# Single swaps in a nanobody against a *Corchorus olitorius* Myb/SANT-like protein

The starting design is a nanobody (VHH) that rests its three binding loops, CDR1 to CDR3, on a mostly helical surface of a Myb/SANT-like domain-containing protein from *Corchorus olitorius*. Structures and binding effects alike are computed, not measured.

Target, possibly one domain of the protein: MVLWSNDEEQVLLECLLSVPRVGEGYGSGWIQRVESMFNTRVPGKNPGQVGIFCKLRNMKREYGSGHLNNKPLRNIQLLGQLCRSMD

Starting design: DVQLVESGGGLVQPGGSLRLSCAASGRITRDTPMGWFRQAPGKAREFVVAIDGGLGAIDAVSLEGRFTISRDNAKNTVYLQINSLRPEDTAVYYCASSSSDDLSGIRTPGFYDYWGQGTLVTVSS

Folding the sequences together gives this model.
């Protein structure tokens, strides 16, 4: 089980929100771009592309289910922006 | 429970493009993880790309973005667009789906519960 801090989650969300949407998703190479940006901003964590993919899916699920009690307001706002764009 | 049928394979020239289809039936939804793998003669089955309805696609690091998955939910079909084909892309391509809710294995064959019979892509050398 890989633990993520609120600050690490915020950086991940910011990285994804900076990637342009293409149709209902993200364009080719999006996970590579998010990984690159994340690793630059959070050196040493190195979650890998699958780790990022899983974490984003889990955060989207937590938002959709309302399990947000321990999240900073900024992260809730970023999640809201992400989930509205992903439908 | 789930049946997958690939189609669209054939002989193509280097630099060409090809679109494979995977018609799915049975207990499958738009949120069911689906992926494409390939297997060249004498080699292990290799991950190409997968899609999860919540986020979109994740591809193999080594394939340089030449492989694109898409999903047509109305037809319950996923596609694999293969561009800039090279002789080393010659393989049988398999469609797969998973009932697992844990995506940590999404790039591995063991994550997938159901497999098609495969469709052969041959790139002339």
């Amino acid at each position: 089980m890989v633990l993520w801090s609120n600050d690490e989650e915020q950086v991940l969300l910011e990285c994804l929100l900076s990637v342009p949407r293409v149709g209902e998703g993200y364009g080719s190479g999006w996970i590579q771009r998010v990984e690159s940006m994340f690793n630059t901003r959070v050196p040493g964590k190195n979650p890998g592309q699958v780790g990022i993919f899983c974490k984003l899916r889990n955060m989207k699920r937590e938002y959709g289910s309302g399990h947000l009690n321990n999240k900073p307001l900024r992260n809730i706002q970023l999640l809201g922006q992400l989930c509205r764009s992903m439908d | 429970d789930v049946q997958l049928v690939e189609s669209g394979g054939g002989l193509v020239q280097p630099g060409g493009s090809l679109r494979l289809s995977c018609a799915a039936s049975g207990r499958i939804t738009r949120d069911t993880p689906m992926g494409w793998f390939r297997q060249a003669p004498g080699k292990a089955r290799e991950f190409v790309v997968a899609i999860d309805g919540g986020l979109g696609a994740i591809d193999a690091v080594s394939l340089e973005g030449r492989f694109t998955i898409s999903r047509d939910n109305a037809k319950n079909t996923v596609y694999l667009q293969i561009n800039s084909l090279r002789p080393e892309d010659t393989a049988v391509y398999y469609c797969a789906s998973s009932s697992s809710d844990d995506l940590s294995g999404i790039r591995t064959p063991g994550f997938y519960d159901y497999w098609g019979q495969g469709t052969l892509v041959t790139v002339s050398s």

Numbering is sequential along each chain and follows no antibody scheme. Binder Asp52, Leu55 and Ile58 in CDR2, with Leu103 and Ile106 in CDR3, gather around target Phe53. Salt bridges join binder Asp52 to target Arg57, binder Asp101 to target Arg57 and Arg61, and binder Arg30 to target Glu24. Each mutant carries one swap in the binder and is compared with the parent, the best design so far, which changes only when a mutant improves on it.

## 1. L55F

Following L55F in CDR2, predicted binding is enhanced, and the mutant becomes the parent. Leucine lies against target Phe53, Leu56, Arg57 and Met86. Phenylalanine keeps Leu56 and Met86 and trades the others for target Leu16, Lys60, Leu82 and Cys83, while the backbone of binder Gly53 gains a hydrogen bond to target Lys60. The larger ring probably fills this mostly hydrophobic patch better.

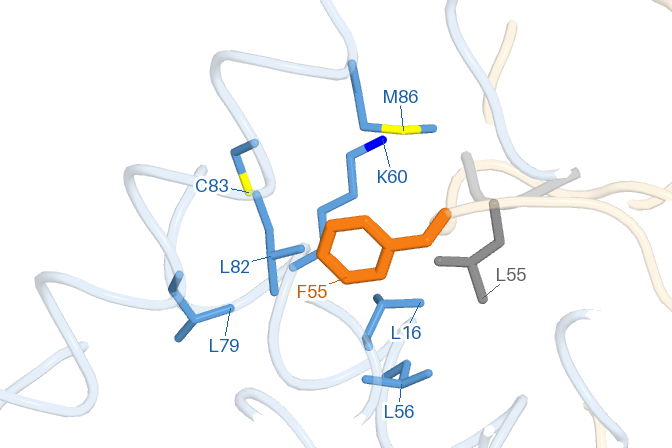
L55F, with the old side chain gray, the new one orange, and target residues including Leu16, Leu56, Leu82 and Met86 blue. Only one of the repeated predictions is pictured each time, with dashes for its possible hydrogen bonds; the text follows the consensus of the predictions, so the two can differ.

## 2. G54W

Modeling suggests that, upon G54W in CDR2, the binder loses much of its affinity. Glycine hydrogen-bonds through its backbone to target Lys60, whereas the mutant cannot be reliably placed on the target. The loop, as it sits in this parent, may lack room for an indole ring.

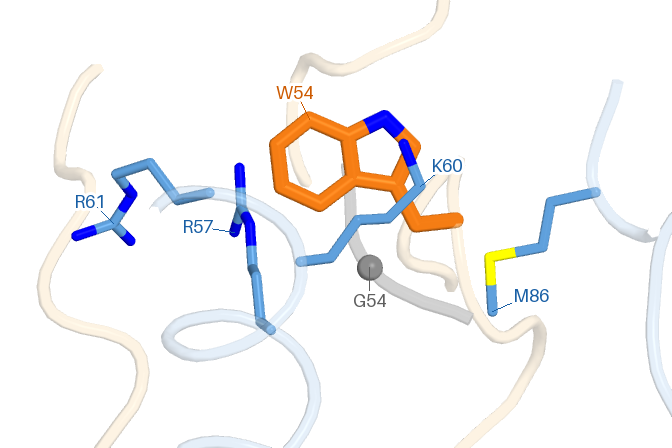
G54W with target Arg57, Lys60, Arg61 and Met86.

## 3. R107K

The swap under evaluation is R107K in CDR3, and the predicted result is a looser binder than the parent. Lysine keeps arginine's contact with target Val50 but loses its hydrogen bond to target Gln49. The backbone bond from binder Asp101 to target Arg57 also goes. Arginine's longer, branched tip may reach the glutamine more easily.

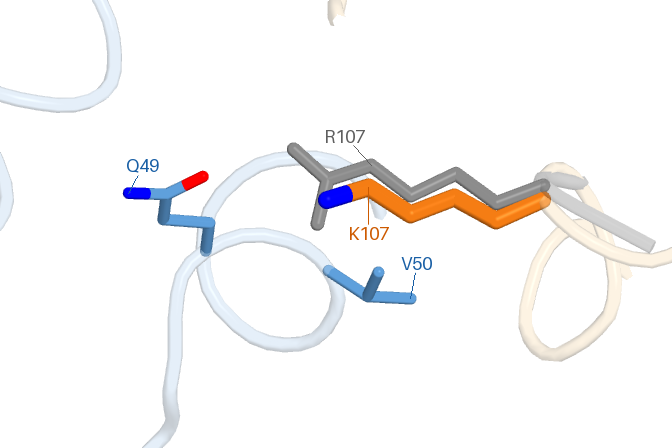
R107K with target Gln49 and Val50.

## 4. D52T

The D52T mutant in CDR2 is dropped, as it is predicted to bind far worse. Aspartate sits against target Phe53 and pairs with target Arg57; with threonine, no dependable binding arrangement emerges. Losing the negative charge beside the arginine is a likely cause.

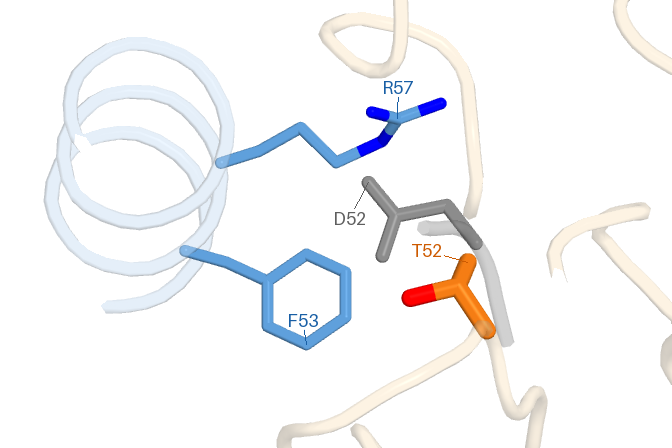
D52T with target Phe53 and Arg57.

## 5. L103F

Computed binding strength for L103F in CDR3 is lower than for the parent. Both side chains touch target Phe53 and Arg57, so the visible changes lie elsewhere. Binder Phe55 gains target Tyr26, Trp30 and Arg57 but leaves Leu82, and binder Gly53 and Gly54 lose their backbone bonds to target Lys60. The added bulk seems to reposition CDR2 at a net cost in this parent.

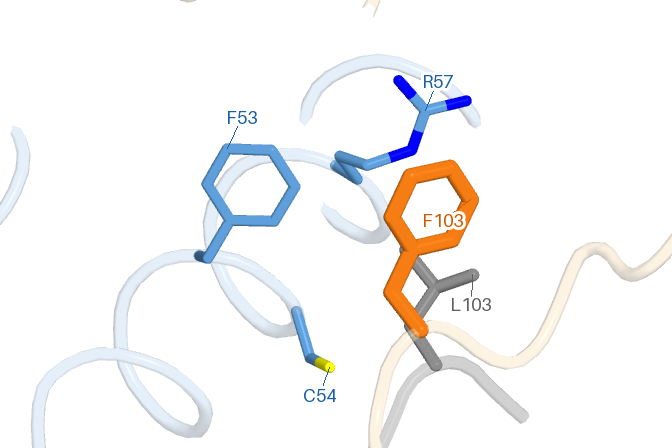
L103F with target Phe53, Cys54 and Arg57.

## 6. D52E

If the binder undergoes D52E, its complex is expected to form less readily. Glutamate preserves the contact with target Phe53 and the salt bridge to target Arg57. However, binder Gly53 and Gly54 release target Lys60, and binder Phe55 exchanges target Leu82 for Trp30 and Arg57. Charge alone appears insufficient, since the extra methylene may displace the loop.

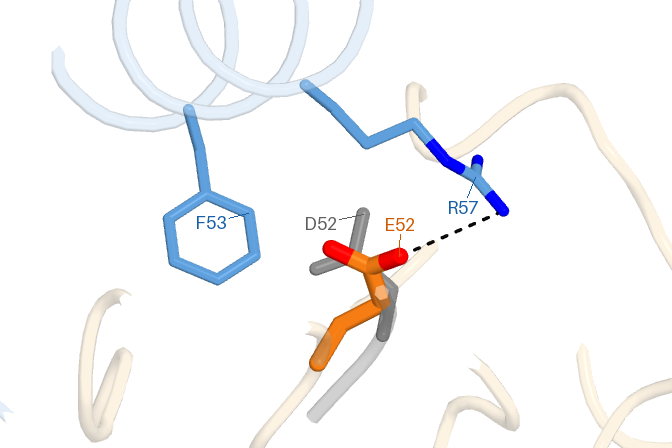
D52E with target Phe53 and Arg57.

## 7. D102A

Following D102A in CDR3, modeled binding is reduced. Aspartate only grazes target Arg57, and alanine has no lasting contact, so direct contacts do not explain the loss. Longer-range attraction to this basic surface may contribute.

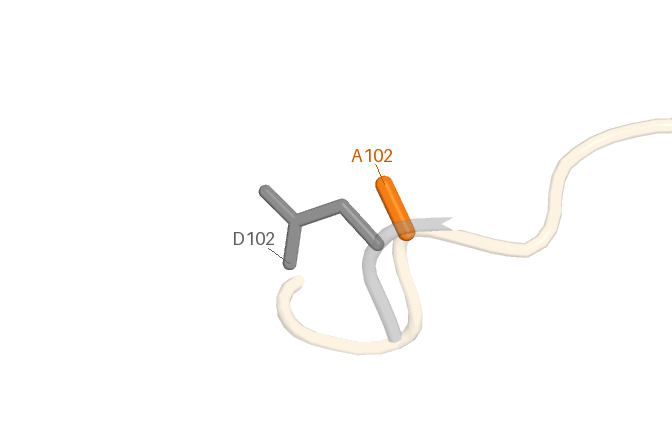
D102A, with no target residue close enough to be drawn.

## 8. P33I

Modeling suggests that, upon P33I in CDR1, the binder gains a great deal of affinity, and this mutant becomes the parent. Proline makes no persistent contact, and isoleucine only brushes target Arg57, so the benefit is probably indirect.

Relative to the previous parent, binder Asp31 gains a backbone hydrogen bond to target Arg57, binder Arg30 a salt bridge to target Glu24, and binder Phe55 a backbone-to-backbone bond with target Tyr26. Binder Gly53 and Gly54 lose their bonds to target Lys60, and binder Phe55 leaves target Cys83. Removing proline's rigid ring may let CDR1 and neighboring CDR2 settle more favorably.

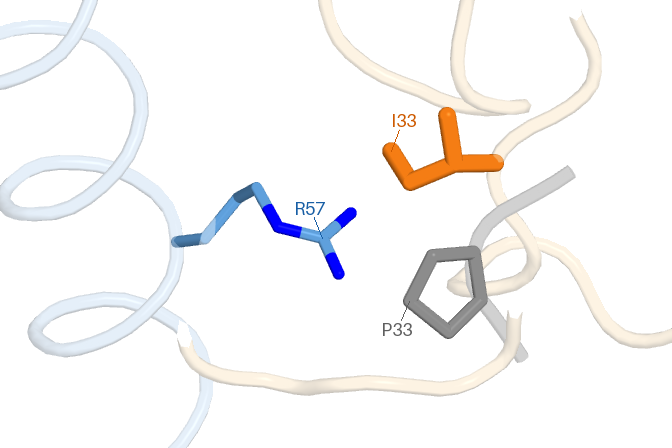
P33I with target Arg57.

## 9. G56R

With G56R in CDR2, the predicted result is a far looser binder than the parent. Glycine lies at the edge of contact with target Trp30 and Phe53. Arginine hydrogen-bonds to target Tyr26 and presses against Trp30, Leu56 and Met86, and the nanobody shifts. New salt bridges form to target Lys60 and Arg61, but those from binder Arg30 and Asp52 to target Glu24 and Arg57 break, and binder Phe55 leaves target Leu16. A long, charged side chain probably fits this hydrophobic patch poorly.

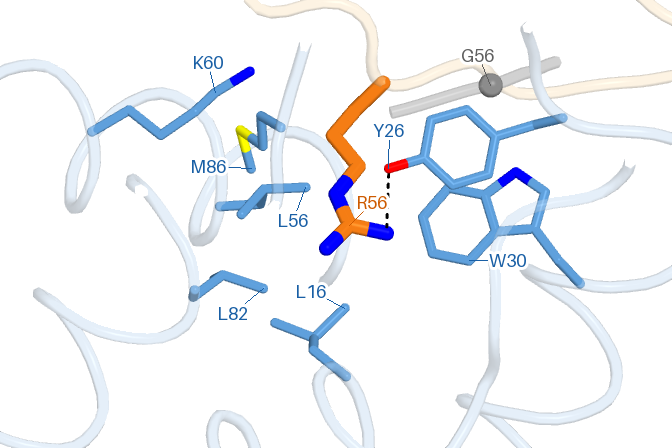
G56R with target residues including Tyr26, Trp30, Leu56 and Met86.

## 10. D52G

The D52G mutant is discarded, with far worse predicted binding. Glycine cannot form aspartate's salt bridge to target Arg57 and scarcely reaches target Phe53. Binder Arg30 and Asn73 also lose contacts with target Glu24, and gains elsewhere do not compensate. Both neutral replacements tried here cost more than glutamate, which suggests that charge matters most and length next.

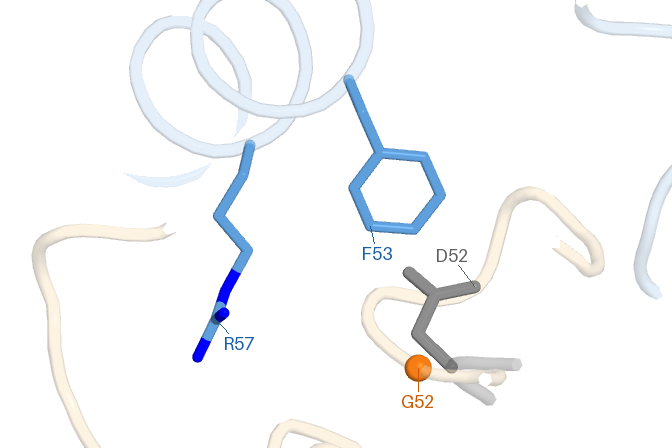
D52G with target Phe53 and Arg57.

## 11. G56F

Predicted binding strength for G56F is lower than for the parent. Where glycine hardly meets the target, phenylalanine lies against a broad patch including target Leu16, Tyr26, Trp30 and Phe53. The nanobody shifts again, however, and binder Asp52 loses both target Phe53 and its salt bridge to Arg57. The new packing apparently does not repay the interactions it displaces.

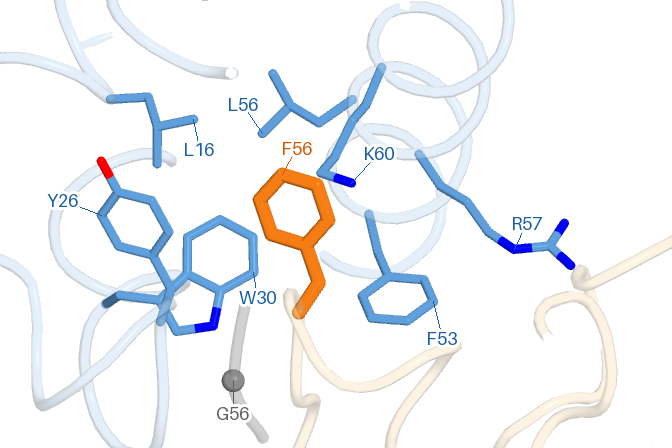
G56F with target residues including Leu16, Tyr26, Trp30 and Phe53.

## 12. D31N

If the binder undergoes D31N in CDR1, its complex is expected to form about as readily, so the parent stands. Asparagine keeps the backbone hydrogen bond to target Arg57 and gives up aspartate's salt bridge to target Lys60. That charge pair seems to add little.

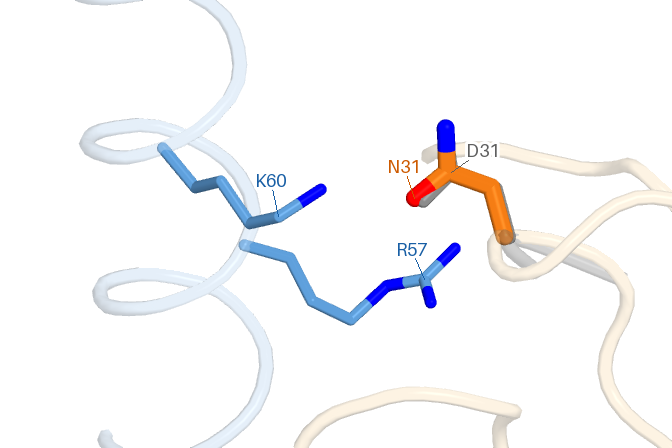
D31N with target Arg57 and Lys60.

## 13. G54W

Following G54W, now in a parent carrying P33I, predicted binding is enhanced, and the swap is carried forward. Glycine here only skims target Met86 and the target loop around Glu24. Tryptophan rests on target Lys60 and Met86, and covering their nonpolar portions plausibly outweighs the lost salt bridge from binder Arg30 to target Glu24.

The same swap is strongly unfavorable in mutant 2. The two parents differ only by P33I, which may reposition CDR2 enough to admit the ring.

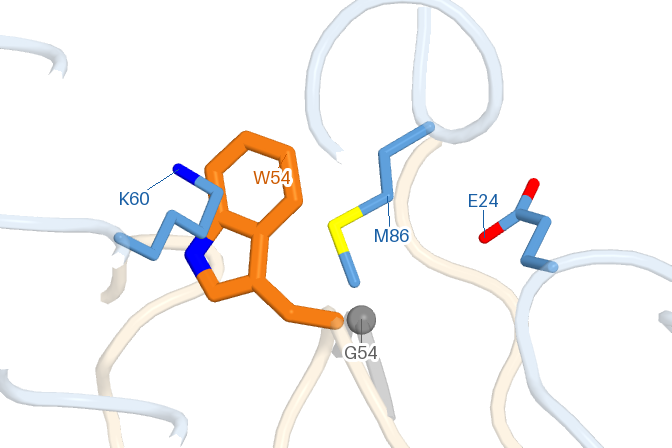
G54W with target Glu24, Lys60 and Met86.

## 14. D59T

Modeling suggests that, upon D59T in CDR2, the binder roughly retains its affinity. Aspartate's marginal contact with target Gln32 disappears with threonine. Binder Glu64 gains a hydrogen bond to that glutamine while binder Arg107 loses its bond to target Gln49, changes that may offset each other.

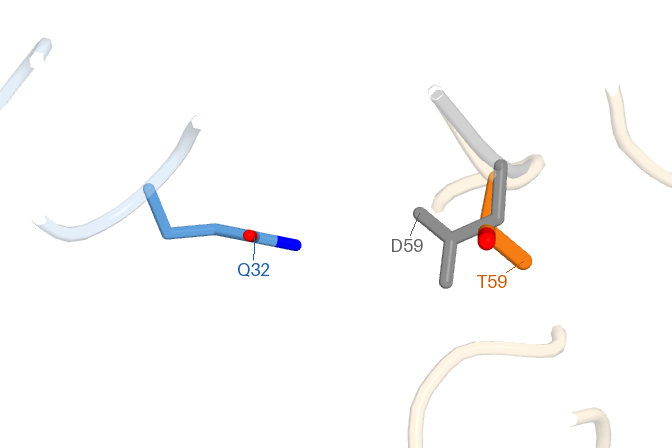
D59T with target Gln32.

## 15. G56R

G56R is evaluated in the parent carrying Trp54, and the predicted result is a far looser binder. Glycine's faint contacts give way to arginine lying against target Leu56 and Met86, and the nanobody moves. Despite new contacts with target Ser28 and Arg61, binder Trp54 loses target Met86 and binder Phe55 loses target Leu16. Arginine seems to compete with its aromatic neighbors for the same surface.

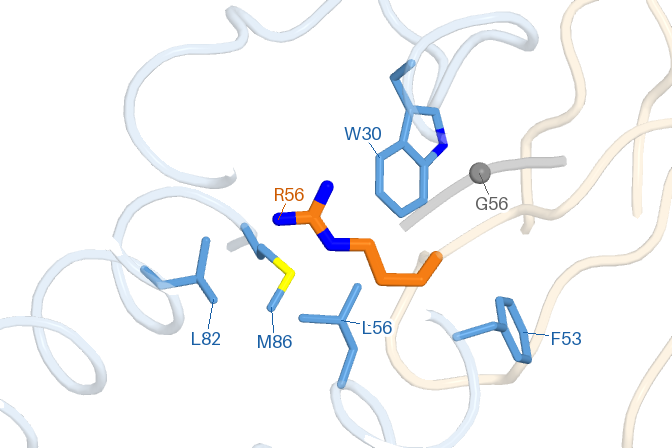
G56R with target Trp30, Phe53, Leu56, Leu82 and Met86.

## 16. A57M

The A57M mutant in CDR2 shows no clear gain or loss in predicted binding. Methionine keeps alanine's backbone hydrogen bond to target Trp30 and adds contact with target Ser28, while binder Asn73 and Leu103 lose packing against target Glu24 and Cys54, respectively. The backbone bond may matter more here than the side chain.

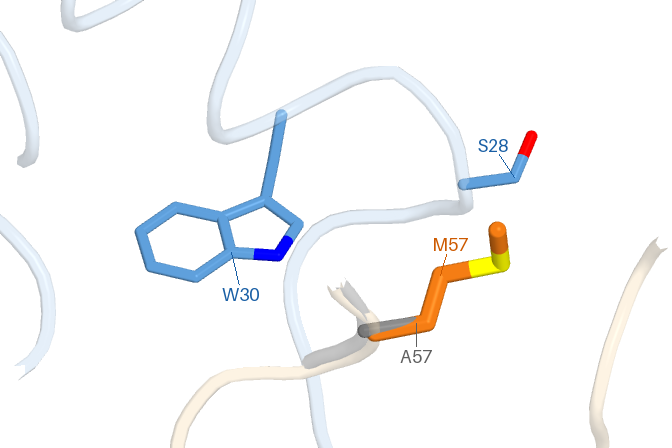
A57M with target Ser28 and Trp30.

## 17. L103F

Computed binding strength for L103F, now alongside P33I and G54W, seems level with the parent, so leucine stays. Phenylalanine keeps target Phe53 and Cys54 and adds Arg57, which also gains a salt bridge from binder Asp31. Meanwhile, binder Ile58 loses target Gln49 and Val50. As in mutant 5, the ring appears to redistribute contacts without benefit, though here without a clear cost.

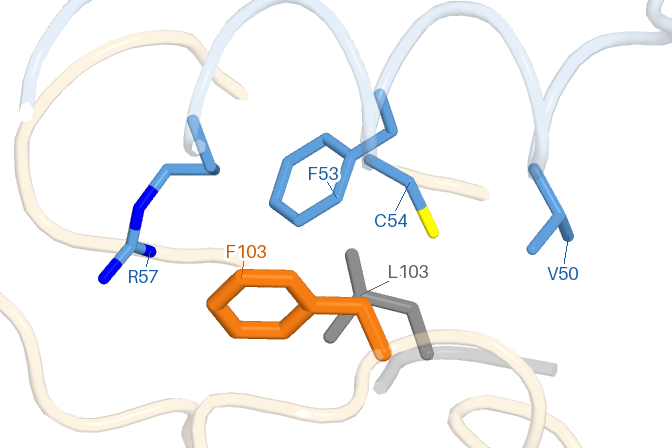
L103F with target Val50, Phe53, Cys54 and Arg57.

## 18. I58Q

If the binder undergoes I58Q in CDR2, its complex is predicted to form less readily. Isoleucine covers target Gln49, Val50 and Phe53. Glutamine keeps the latter two and hydrogen-bonds to the backbone of the first. Among other rearrangements, binder Phe55 loses target Phe53 and binder Leu103 loses target Cys54. The new bond may not repay burying a polar amide against nonpolar side chains.

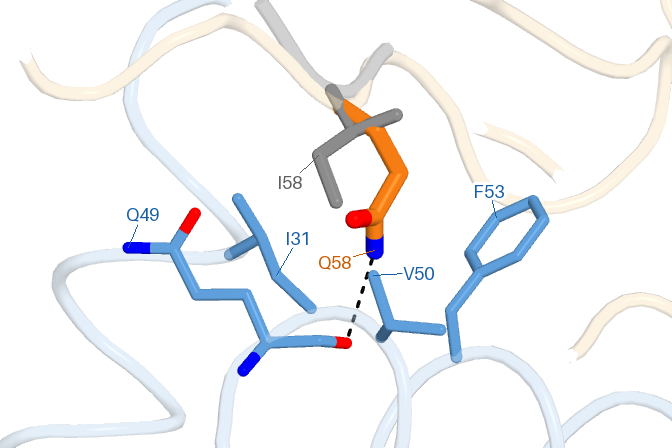
I58Q with target Ile31, Gln49, Val50 and Phe53.

## 19. D101M

Following D101M in CDR3, predicted binding is essentially unaltered, and aspartate stays. Methionine exchanges the salt bridge to target Arg61 for packing along both Arg57 and Arg61. Binder Ser100 gains a backbone bond to target Arg57, and binder Ile106 leaves target Phe53. Nonpolar contact along the arginines may substitute for the charge pair.

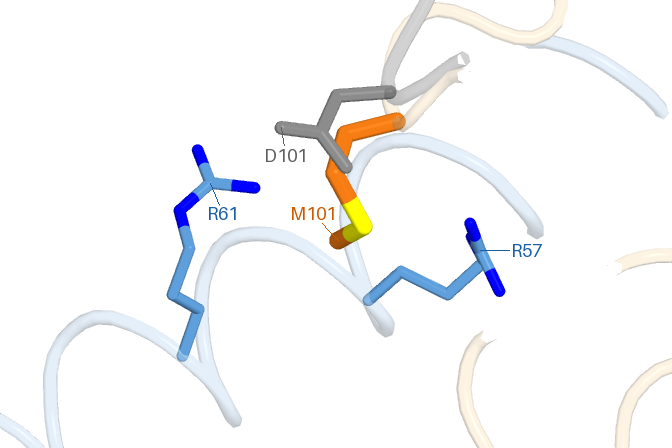
D101M with target Arg57 and Arg61.

## The final design and what the target favors

The best design is mutant 13, which combines P33I, G54W and L55F. It is predicted to bind far better than the start, with a confidently modeled interface.

Final design: DVQLVESGGGLVQPGGSLRLSCAASGRITRDTIMGWFRQAPGKAREFVVAIDGWFGAIDAVSLEGRFTISRDNAKNTVYLQINSLRPEDTAVYYCASSSSDDLSGIRTPGFYDYWGQGTLVTVSS

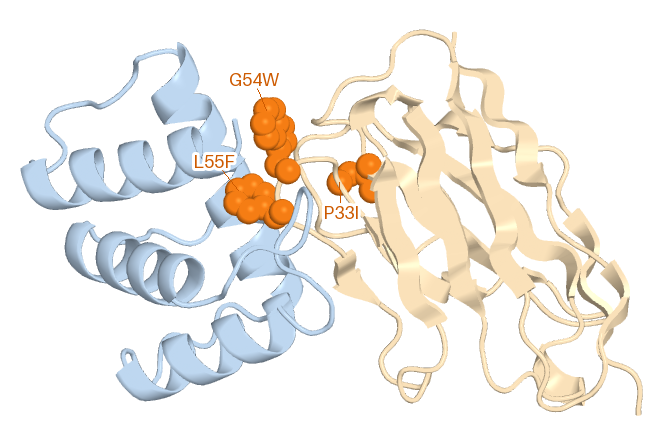
The whole final complex, with the target pale blue, the binder pale orange, and side chains that differ from the start as orange spheres.

The predictions favor aromatic side chains at binder positions 54 and 55. Binder Phe55 occupies the patch that includes target Leu16, Tyr26, Trp30, Leu56 and Leu82, and binder Trp54 covers target Lys60 and Met86. The tryptophan helps only once isoleucine replaces proline at binder position 33, a swap that itself brings the largest predicted gain.

Around target Phe53, the models prefer a short acid at binder position 52 to pair with target Arg57, and a hydrophobic side chain at binder position 58. Leucine suffices at binder position 103, and binder Arg107 and Asp102 fare better than lysine and alanine, respectively. Binder positions 31, 57, 59 and 101 tolerate the swap tried at each, so not every salt bridge appears essential. Above all, the predictions argue against removing the charge of binder Asp52 or putting a bulky side chain in place of binder Gly56, where added contacts come with a displaced nanobody.